A nanobody against the strands and loops of a neocarzinostatin family protein

A protein surface built from strands and loops asks two things of a partner: its nonpolar side chains must be covered, and any polar group that loses water must find a new hydrogen bond. The site considered here, on a neocarzinostatin family protein from Micromonosporaceae, mixes aromatic and branched side chains with serine, threonine, glutamine and arginine. The binder is a nanobody of 118 residues. All structures and binding effects described here are computed, and none has been measured.

The target sequence is: MSLSRHFRRVLTAAVVMTATAVTTAAPAFAAAVIPLSWTASYAGAQAGGTATYTQDPFGITRTTTVKGVIKTGSGSGCFHAVIDAQGTSWTSPATCSGETAQSFLTTFQAVSIGRVPTVRLCSAAGTSACGTAVPLW

The starting nanobody is: EVQLVESGGGLVQPGRSLTLSCAASGFTVSSYTMGWYRQAPGKQRELVAAITSEGPDYADSVKGRFTISRDNAKNSIYLQMNSLRPEDTALYYCARIEAGFMKLSVVWGQGTQVTVSS

Predicted structure:
């Protein structure tokens, strides 16, 4: 009986969603996925936010929404976040020293197994240098 | 025309082995994520194994028993299934998957039946 509920988590907490669901769907209740908080840093700048995903009905992919804010802190120059999803990538708008912190939001799909998608904070200069990759799942 | 043709299914006794094949045409298997999925009667289709640019990975229920592999010269992928159990009985599908930012495309084969009967 493989009802798709391998959402890792726990608490059905929260907002008891009525089965919203979707019309047709399943007799099994999907547990709410608690957003994963993430932080990334590079050269005195920081980025942080949340990643939330849902499993598609056939278990092929996870549709993942990433929200984040870049704060340059003591860093100088311009920075952007780079999300790597199993060989494809997305780059946020840059935030530069002295600018108001900029938020970003993006959504991607990645195969539900295989390499975990990541986010890094990188210099937005020509030679792109980055901090440590941080998992989004 | 993109096509995936599975073969190698059949009826086998528990504990035995079987190799499934998926011949691809219209594209090069090494350029895509390829996967094996299965659907048992009355259940939803589930991922069994996938081979990505990072290598193979497996569902927990088959780790250690099943091996996915790729033969680029034959433009094919395979699923070696060892130590088969009755709960492995299902229709097995080969799939080509493209996923990423603003992109999702899946091509399915027709499936090959595996029945493990004691």
């Amino acid at each position: 009986m493989s009802l798709s509920r391998h959402f890792r988590r726990v608490l059905t907490a929260a907002v008891v969603m009525t089965a919203t669901a979707v019309t047709t769907a399943a007799p099994a209740f999907a547990a709410a996925v608690i957003p994963l908080s993430w932080t990334a840093s590079y050269a005195g700048a920081q980025a942080g936010g949340t990643a939330t995903y849902t499993q598609d009905p056939f278990g092929i992919t996870r549709t993942t929404t990433v929200k984040g804010v870049i704060k340059t802190g003591s860093g100088s120059g311009c920075f952007h976040a780079v999300i790597d999803a199993q060989g494809t990538s997305w780059t946020s708008p840059a935030t530069c020293s002295g600018e108001t912190a900029q938020s970003f939001l993006t959504t991607f799909q990645a195969v539900s197994i295989g390499r975990v998608p990541t986010v890094r904070l990188c210099s937005a200069a020509g030679t792109s240098a980055c901090g440590t990759a941080v998992p989004l799942w | 025309e993109v096509q995936l043709v599975e073969s190698g299914g059949g009826l086998v006794q528990p504990g035995r082995s079987l190799t499934l094949s998926c011949a691809a045409s219209g594209f090069t298997v090494s350029s895509y994520t390829m996967g094996w999925y299965r659907q048992a009667p009355g259940k939803q289709r589930e991922l069994v194994a996938a081979i990505t640019s990072e290598g193979p990975d497996y569902a927990d229920s088959v780790k250690g028993r099943f091996t996915i592999s790729r033969d680029n010269a034959k433009n094919s992928i395979y699923l070696q299934m060892n130590s088969l159990r009755p709960e492995d009985t299902a229709l097995y599908y080969c799939a080509r998957i493209e996923a990423g930012f603003m992109k999702l495309s899946v091509v399915w084969g027709q499936g090959t039946q595996v029945t493990v009967s004691s």

Numbering is sequential along each chain, with no antibody scheme applied. At the start, the binder's third complementarity-determining region (CDR3) sets Phe101 against target Ile83, Ala85, Thr88, Ser89, Trp90 and Phe108. Its CDR2 reaches target Gly114 and Arg115, and its framework helps cover target Ile60 and Ile113. Each candidate is made from, and compared with, the best design so far, called the working design.

Swap in p.Lys103Gly and the nanobody ends up a stronger binder in the prediction. Lysine and glycine at this CDR3 position both only graze target Gln109. The pose shifts and binder Leu104 stops packing against Gln109, so the contacts offer no clear reason for the gain. The edit enters the working design.

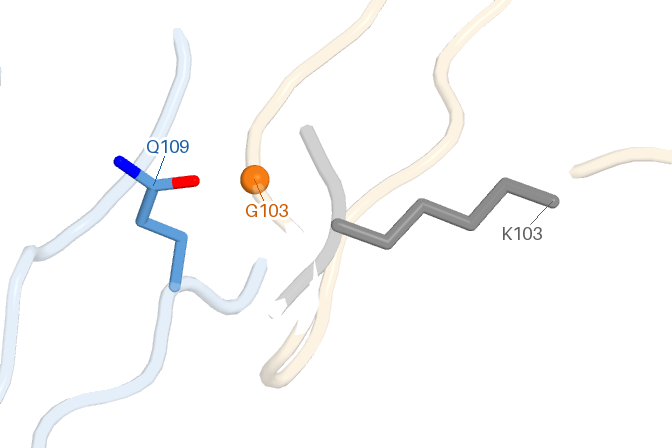
The p.Lys103Gly edit near target Gln109, with the old binder laid onto the new pose, the old side chain gray, the new residue orange and the target blue. Each close-up shows one of several predicted models, with close polar atoms joined by dashes; the text follows the consensus of the predictions, so the two can differ.

The next edit, p.Asp57Phe, weakens predicted affinity for the target. In CDR2, Asp57 rests against target Ile113 and hydrogen-bonds to the backbone of Gly114. Phenylalanine touches both but cannot supply that bond, and in the shifted pose binder Ala50 leaves target Ile113 while binder Ile97 leaves target Val111. The ring apparently fails to repay these losses, and Asp57 stays.

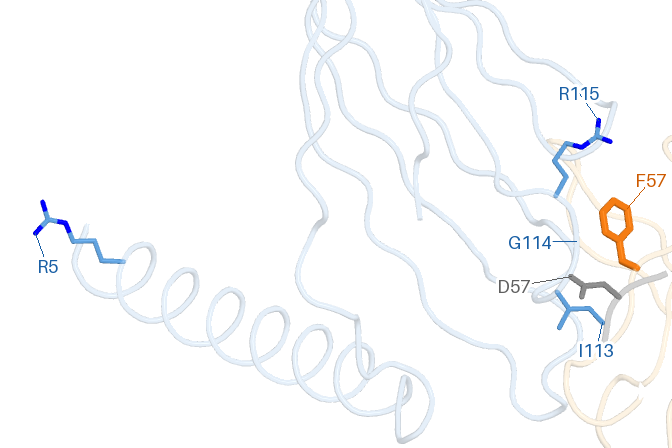
The p.Asp57Phe edit beside target Ile113, Gly114 and Arg115.

The model estimates that p.Ala99Tyr with p.Phe101Trp diminishes binding. Both CDR3 residues gain partners: Tyr99 reaches beyond target Gln109 to Gln86 and Val111, while Trp101 keeps the phenylalanine's contacts and adds a hydrogen bond to target Thr106. Yet the pose moves, again costing the packing of binder Ala50 and Ile97. Local gains may come at the expense of overall fit, and the pair is set aside.

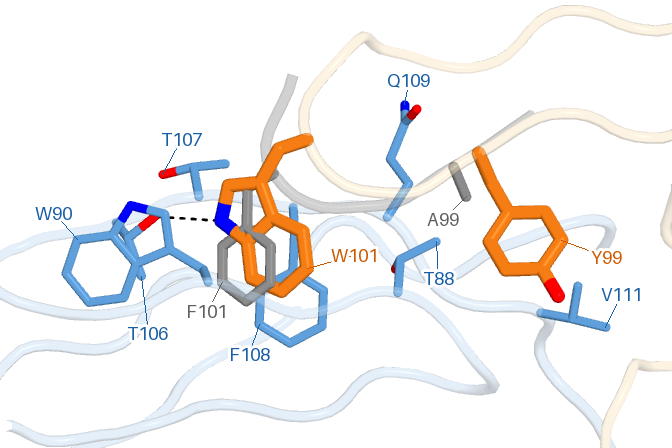
The p.Phe101Trp and p.Ala99Tyr edits among target Trp90, Thr106, Phe108, Gln109 and Val111.

With p.Phe101Gly and p.Leu104Asn, the nanobody is predicted to bind far more loosely. This candidate removes the ring that lies against target Trp90 and Phe108, along with a CDR3 leucine that covers target Ile60 and makes a backbone hydrogen bond to Gln109. No reliable pose emerges. Loss of nonpolar surface is a likely cause, though neither edit can be blamed alone, and neither is kept.

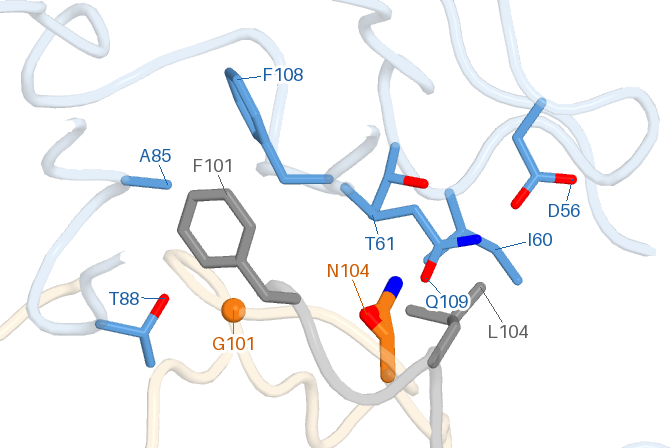
The p.Phe101Gly and p.Leu104Asn variant laid onto the earlier pose, near target Ile60, Phe108 and Gln109.

For p.Asp57Ile with p.Gly103Pro, the computed verdict is weaker binding than the working design. Isoleucine cannot reproduce the aspartate's hydrogen bond to target Gly114, and proline restricts the binder's backbone near target Gln109. Either might matter, but the variant cannot be placed with confidence, and it is dropped.

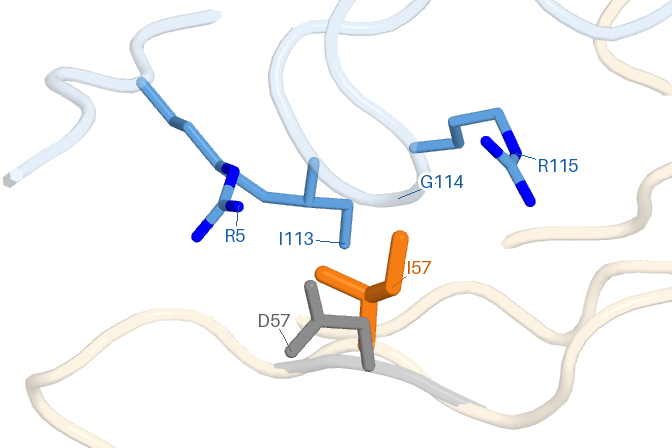
The p.Asp57Ile edit, with the variant laid onto the earlier pose near target Ile113 and Gly114.

Swap in p.Glu54Asp and p.Asp57Asn and the modelled binder ends up stronger. The shorter Asp54 in CDR2 preserves the salt bridge to target Arg115, while Asn57 lies against target Ile113 and Gly114 without the former hydrogen bond. As the pose adjusts, binder Leu47 meets target Ile60 and binder Leu104 regains its packing on target Gln109, which may explain the benefit. Both edits are carried forward.

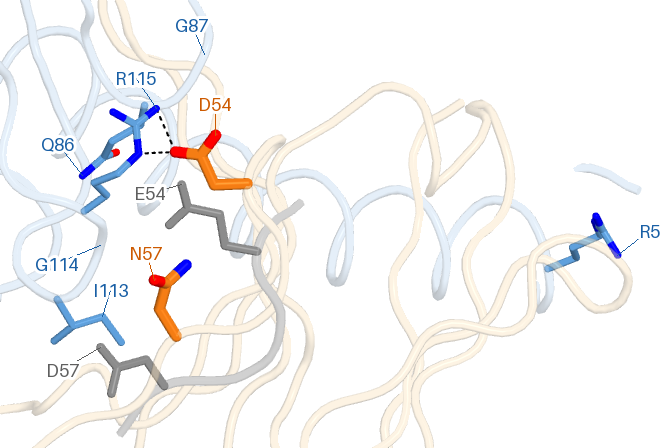
The p.Asp57Asn and p.Glu54Asp edits beside target Ile113, Gly114 and Arg115.

The edit p.Val106Ile greatly weakens predicted affinity. Binder Val106, in CDR3, only brushes target Ile60, and the isoleucine finds no steady partner in an altered pose. So faint a contact does not account for so large a penalty. Valine stays.

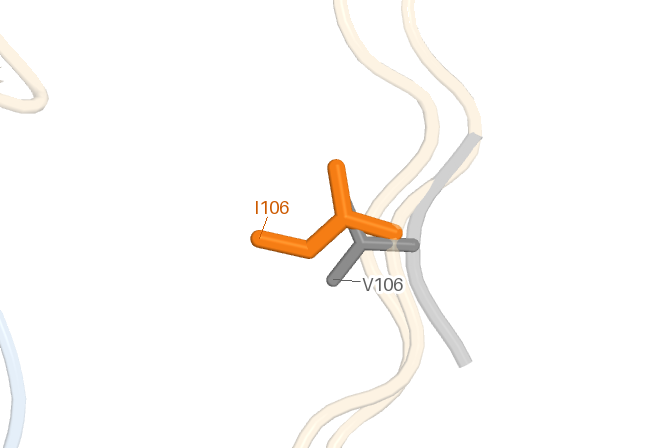
The p.Val106Ile edit, with the old binder laid onto the new pose and no target residue close enough to draw.

The model estimates that p.Pro56Thr with p.Met102Pro boosts binding. Neither old residue holds a steady contact. Now Thr56 in CDR2 grazes target Ile113, and Pro102 in CDR3 sits against target Thr107 and forms a main-chain hydrogen bond with Gln109. The nanobody resettles, bringing its Thr33, Thr52 and Asp54 against target Val111, Ile113 and Gly114 respectively. The salt bridge to target Arg115 disappears, as does the contact of binder Leu47 with Ile113. Proline may hold CDR3 in a shape suited to the strand, although the edits are not tested separately. Both join the working design.

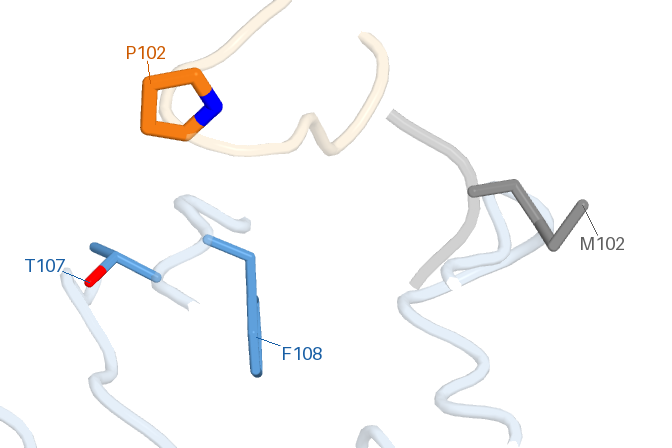
The p.Met102Pro edit near target Thr107 and Phe108, with the old binder laid onto the new pose.

With p.Asp54Glu, the nanobody is expected to bind about as tightly as the working design. Either acid rests on target Gly114, suggesting that the extra length matters little here. A shift in pose brings binder Ala59 against target Phe58 without evident benefit, and the edit is not adopted.

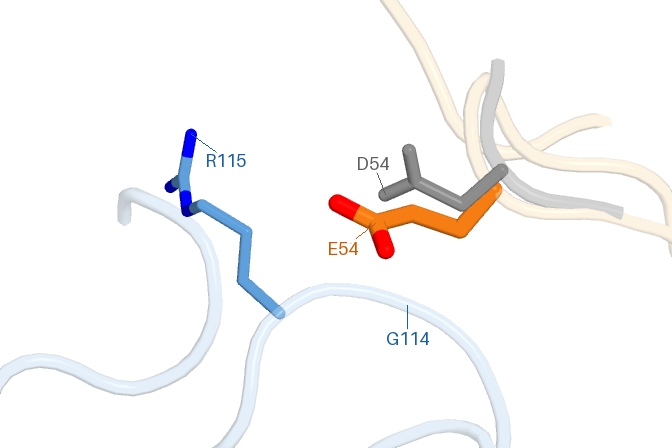
The p.Asp54Glu edit near target Gly114 and Arg115, with the old binder laid onto the new pose.

For p.Asp54Glu with p.Asn57Arg, the computed verdict is essentially unchanged binding. Binder Glu54 and Ala59 behave as in the previous candidate. Arg57 covers target Ile60 and Ile113 as the asparagine does, but lacks its hydrogen bond to target Ser112, which therefore seems dispensable. The working design stands.

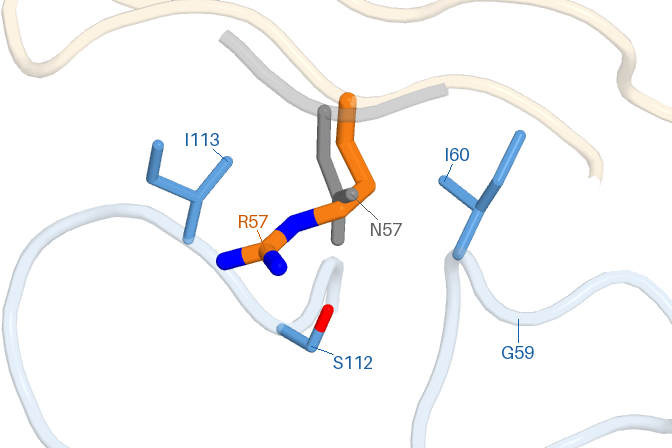
The p.Asn57Arg edit among target Ile60, Ser112 and Ile113.

Swap in p.Asp54Glu, p.Asn57Asp and p.Gly103Lys and the result is a stronger predicted binder. Glu54 stays on target Gly114, Asp57 keeps target Ile60 and Ile113 while giving up the bond to Ser112, and Lys103 lies against target Gln109, which glycine only skims. Lysine fares worse than glycine in the first candidate, so its value may depend on the pose, but its share here is not isolated. All three edits are retained.

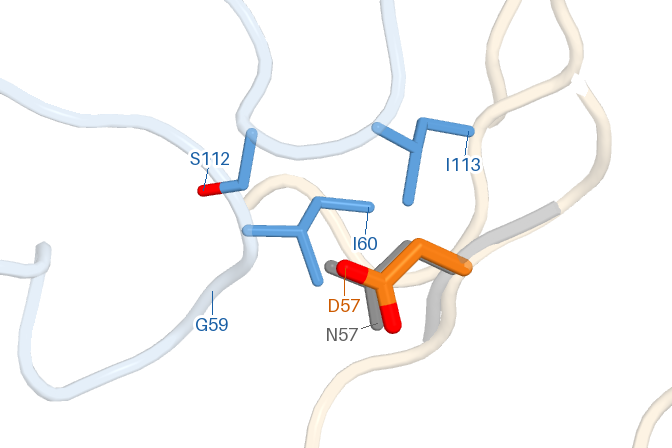
The p.Asn57Asp edit among target Ile60, Ser112 and Ile113.

Together, p.Thr33Ala, p.Thr56Ala and p.Lys103Pro lower predicted affinity. Ala33 in CDR1 still meets target Val111, and Ala56 still grazes target Ile113. The clearest loss is at binder position 103, where proline makes only slight contact with target Gln109. New packing between binder Ile97 and Val111 apparently does not compensate, and the candidate is discarded.

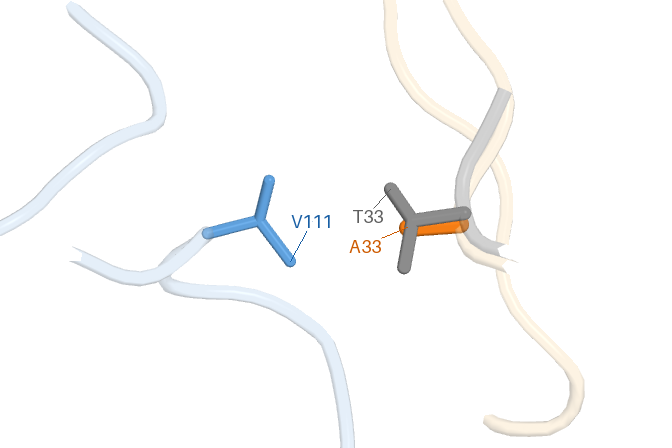
The p.Thr33Ala edit beside target Val111.

The model estimates that p.Thr56Ala, p.Asp57Arg and p.Lys103Pro sharply diminish binding. Binder Ala56 and Pro103 behave as before, while Arg57 keeps the packing on target Ile60 and Ile113 and even gains a hydrogen bond to Ser112. Since an earlier candidate tolerates Arg57, the combination may be at fault, but the contacts leave the size of the drop unexplained. None of the edits is kept.

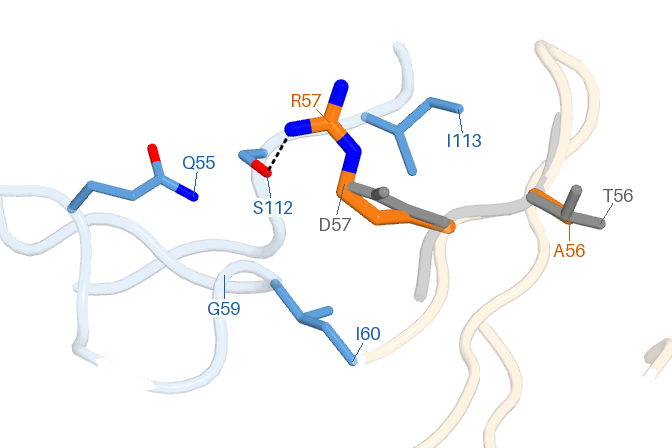
The p.Asp57Arg and p.Thr56Ala edits near target Ile60, Ser112 and Ile113.

With p.Glu54Lys and p.Pro102Asn, the modelled nanobody binds far more loosely. Lys54 moves from target Gly114 to Arg115, placing like charges together, and Asn102 loses the proline's hold on target Thr107 and Gln109. In the changed pose, binder Ala99 leaves target Ala85 and Thr88 for Gln109, binder Lys103 comes off Gln109, and binder Ile97 meets target Ile60. Repulsion and a displaced CDR3 are both plausible causes. The pair is rejected.

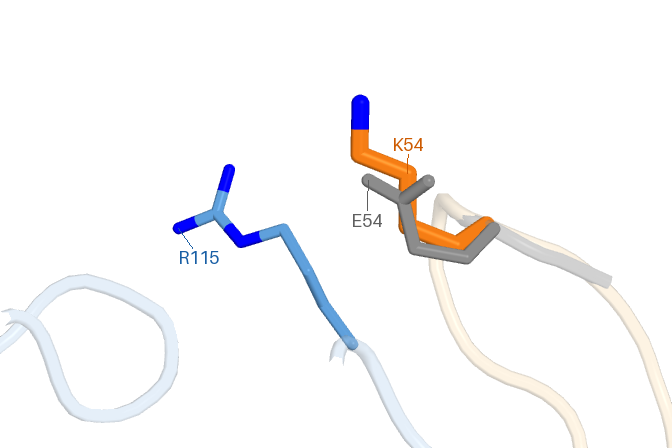
The p.Glu54Lys edit near target Arg115, with the old binder laid onto the new pose.

For p.Ala50Leu, p.Tyr58Lys and p.Leu104Asp, the computed verdict is much weaker binding. In CDR2, Ala50 lightly touches target Ile60 and Ile113, and Tyr58 brushes Ile60. Binder Leu104 covers target Gln109 and Ala110, with a backbone hydrogen bond to the former. Added bulk or buried charge could be costly here, but the variant has no dependable pose to confirm either, and it goes no further.

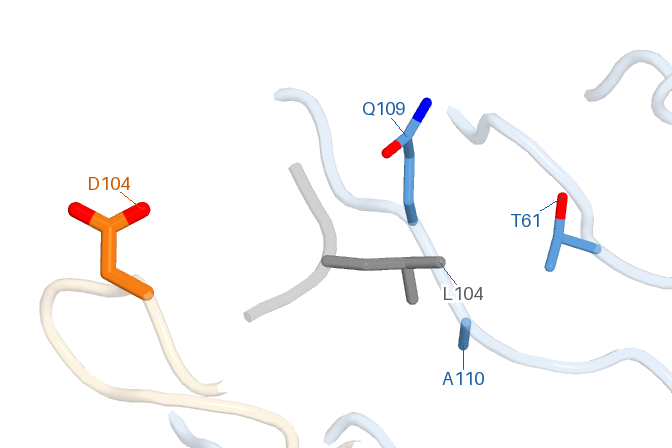
The p.Leu104Asp edit, with the variant laid onto the earlier pose near target Thr61, Gln109 and Ala110.

Swap in p.Thr52Ile and p.Phe101Thr and the binder ends up far weaker in the prediction. Ile52 in CDR2 preserves contact with target Ile113 and Gly114, whereas Thr101 reaches only Trp90 and Phe108 of the broad target patch under the ring. Binder Glu54 and Pro102 also lose their packing. The missing ring is the likelier cause, though unproven, and both edits are dropped.

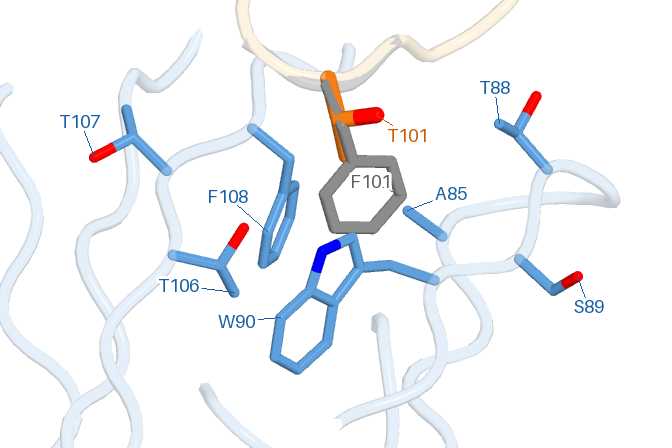
The p.Phe101Thr edit among target Ala85, Thr88, Trp90 and Phe108.

The pair p.Glu54Tyr and p.Pro102Ser greatly reduces predicted affinity. Tyr54 extends from target Gly114 to Arg115, but Ser102 only skims target Thr107 and Gln109, without the main-chain bond. Binder Lys103 loses its packing on Gln109, and binder Leu104 trades target Ala110 for Thr61. Again, replacing the proline may unsettle CDR3, though loss of the acid could also contribute. The working design is unchanged.

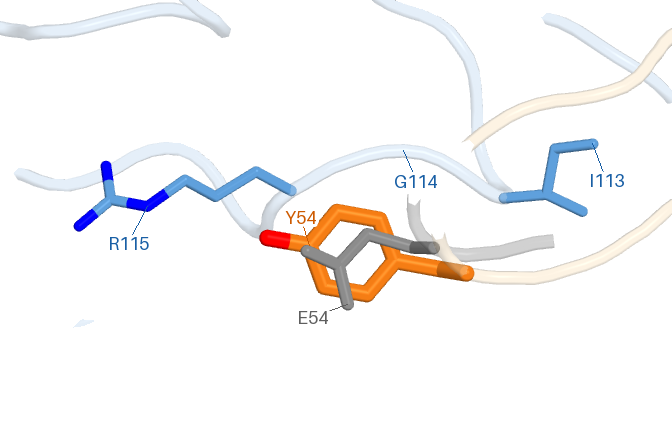
The p.Glu54Tyr edit beside target Ile113, Gly114 and Arg115.

The model estimates that p.Gly55Leu with p.Gly100Lys severely diminishes binding. Leu55 in CDR2 makes fuller contact with target Ile113, and Lys100 in CDR3 retains the main-chain bond to target Gln109, although binder Glu54 leaves target Gly114. These contacts explain little. One or both glycines may permit backbone angles that strain other residues, and both remain.

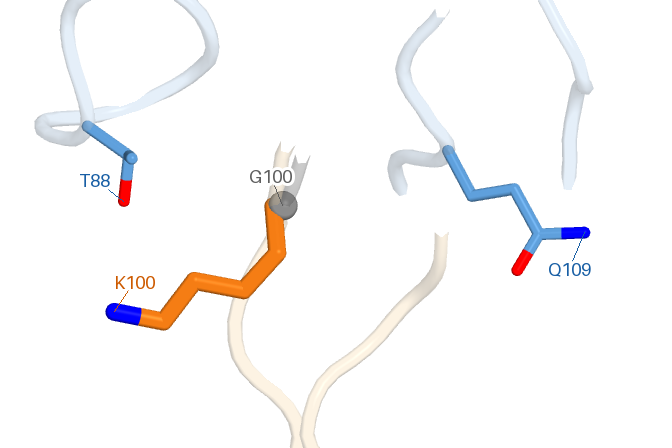
The p.Gly100Lys edit near target Thr88 and Gln109.

The best design overall is the working design formed by p.Asp54Glu, p.Asn57Asp and p.Gly103Lys: EVQLVESGGGLVQPGRSLTLSCAASGFTVSSYTMGWYRQAPGKQRELVAAITSEGTDYADSVKGRFTISRDNAKNSIYLQMNSLRPEDTALYYCARIEAGFPKLSVVWGQGTQVTVSS

Those edits restore starting residues, so this design differs from the start only by p.Pro56Thr and p.Met102Pro. It is predicted to bind far more strongly than the start, and its interface is modelled with confidence.

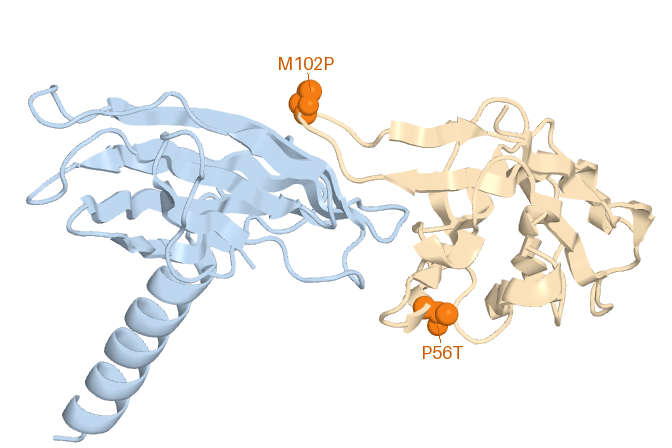
The whole final complex, with the target pale blue, the binder pale orange and side chains that differ from the start as orange spheres.

The predictions favor a CDR3 that combines aromatic packing with backbone recognition. Binder Phe101 covers the patch around target Trp90 and Phe108. The binder's small Ala99 makes a backbone hydrogen bond to target Thr88, and its Gly100, Pro102 and Leu104 do so with target Gln109, against which binder Lys103 also rests. The target's loops are best met by modest side chains, with binder Thr52 and Asp57 on target Ile113, binder Thr56 nearby, and an acid of either length at binder position 54 on target Gly114. Binder Thr33, Glu46 and Leu47 complete the interface at target Val111, Phe58 and Ile60 respectively.

The predictions disfavor isoleucine at binder position 106 and phenylalanine at 57, each tested alone in an earlier pose. Combined edits also argue against shrinking the binder's Phe101, enlarging it together with Ala99, replacing Pro102 or the glycines at 55 and 100, putting proline at 103, or making Leu104 polar. In these models, preserving the fit of CDR3 along the target's strands appears to matter more than adding a side-chain hydrogen bond or keeping a salt bridge.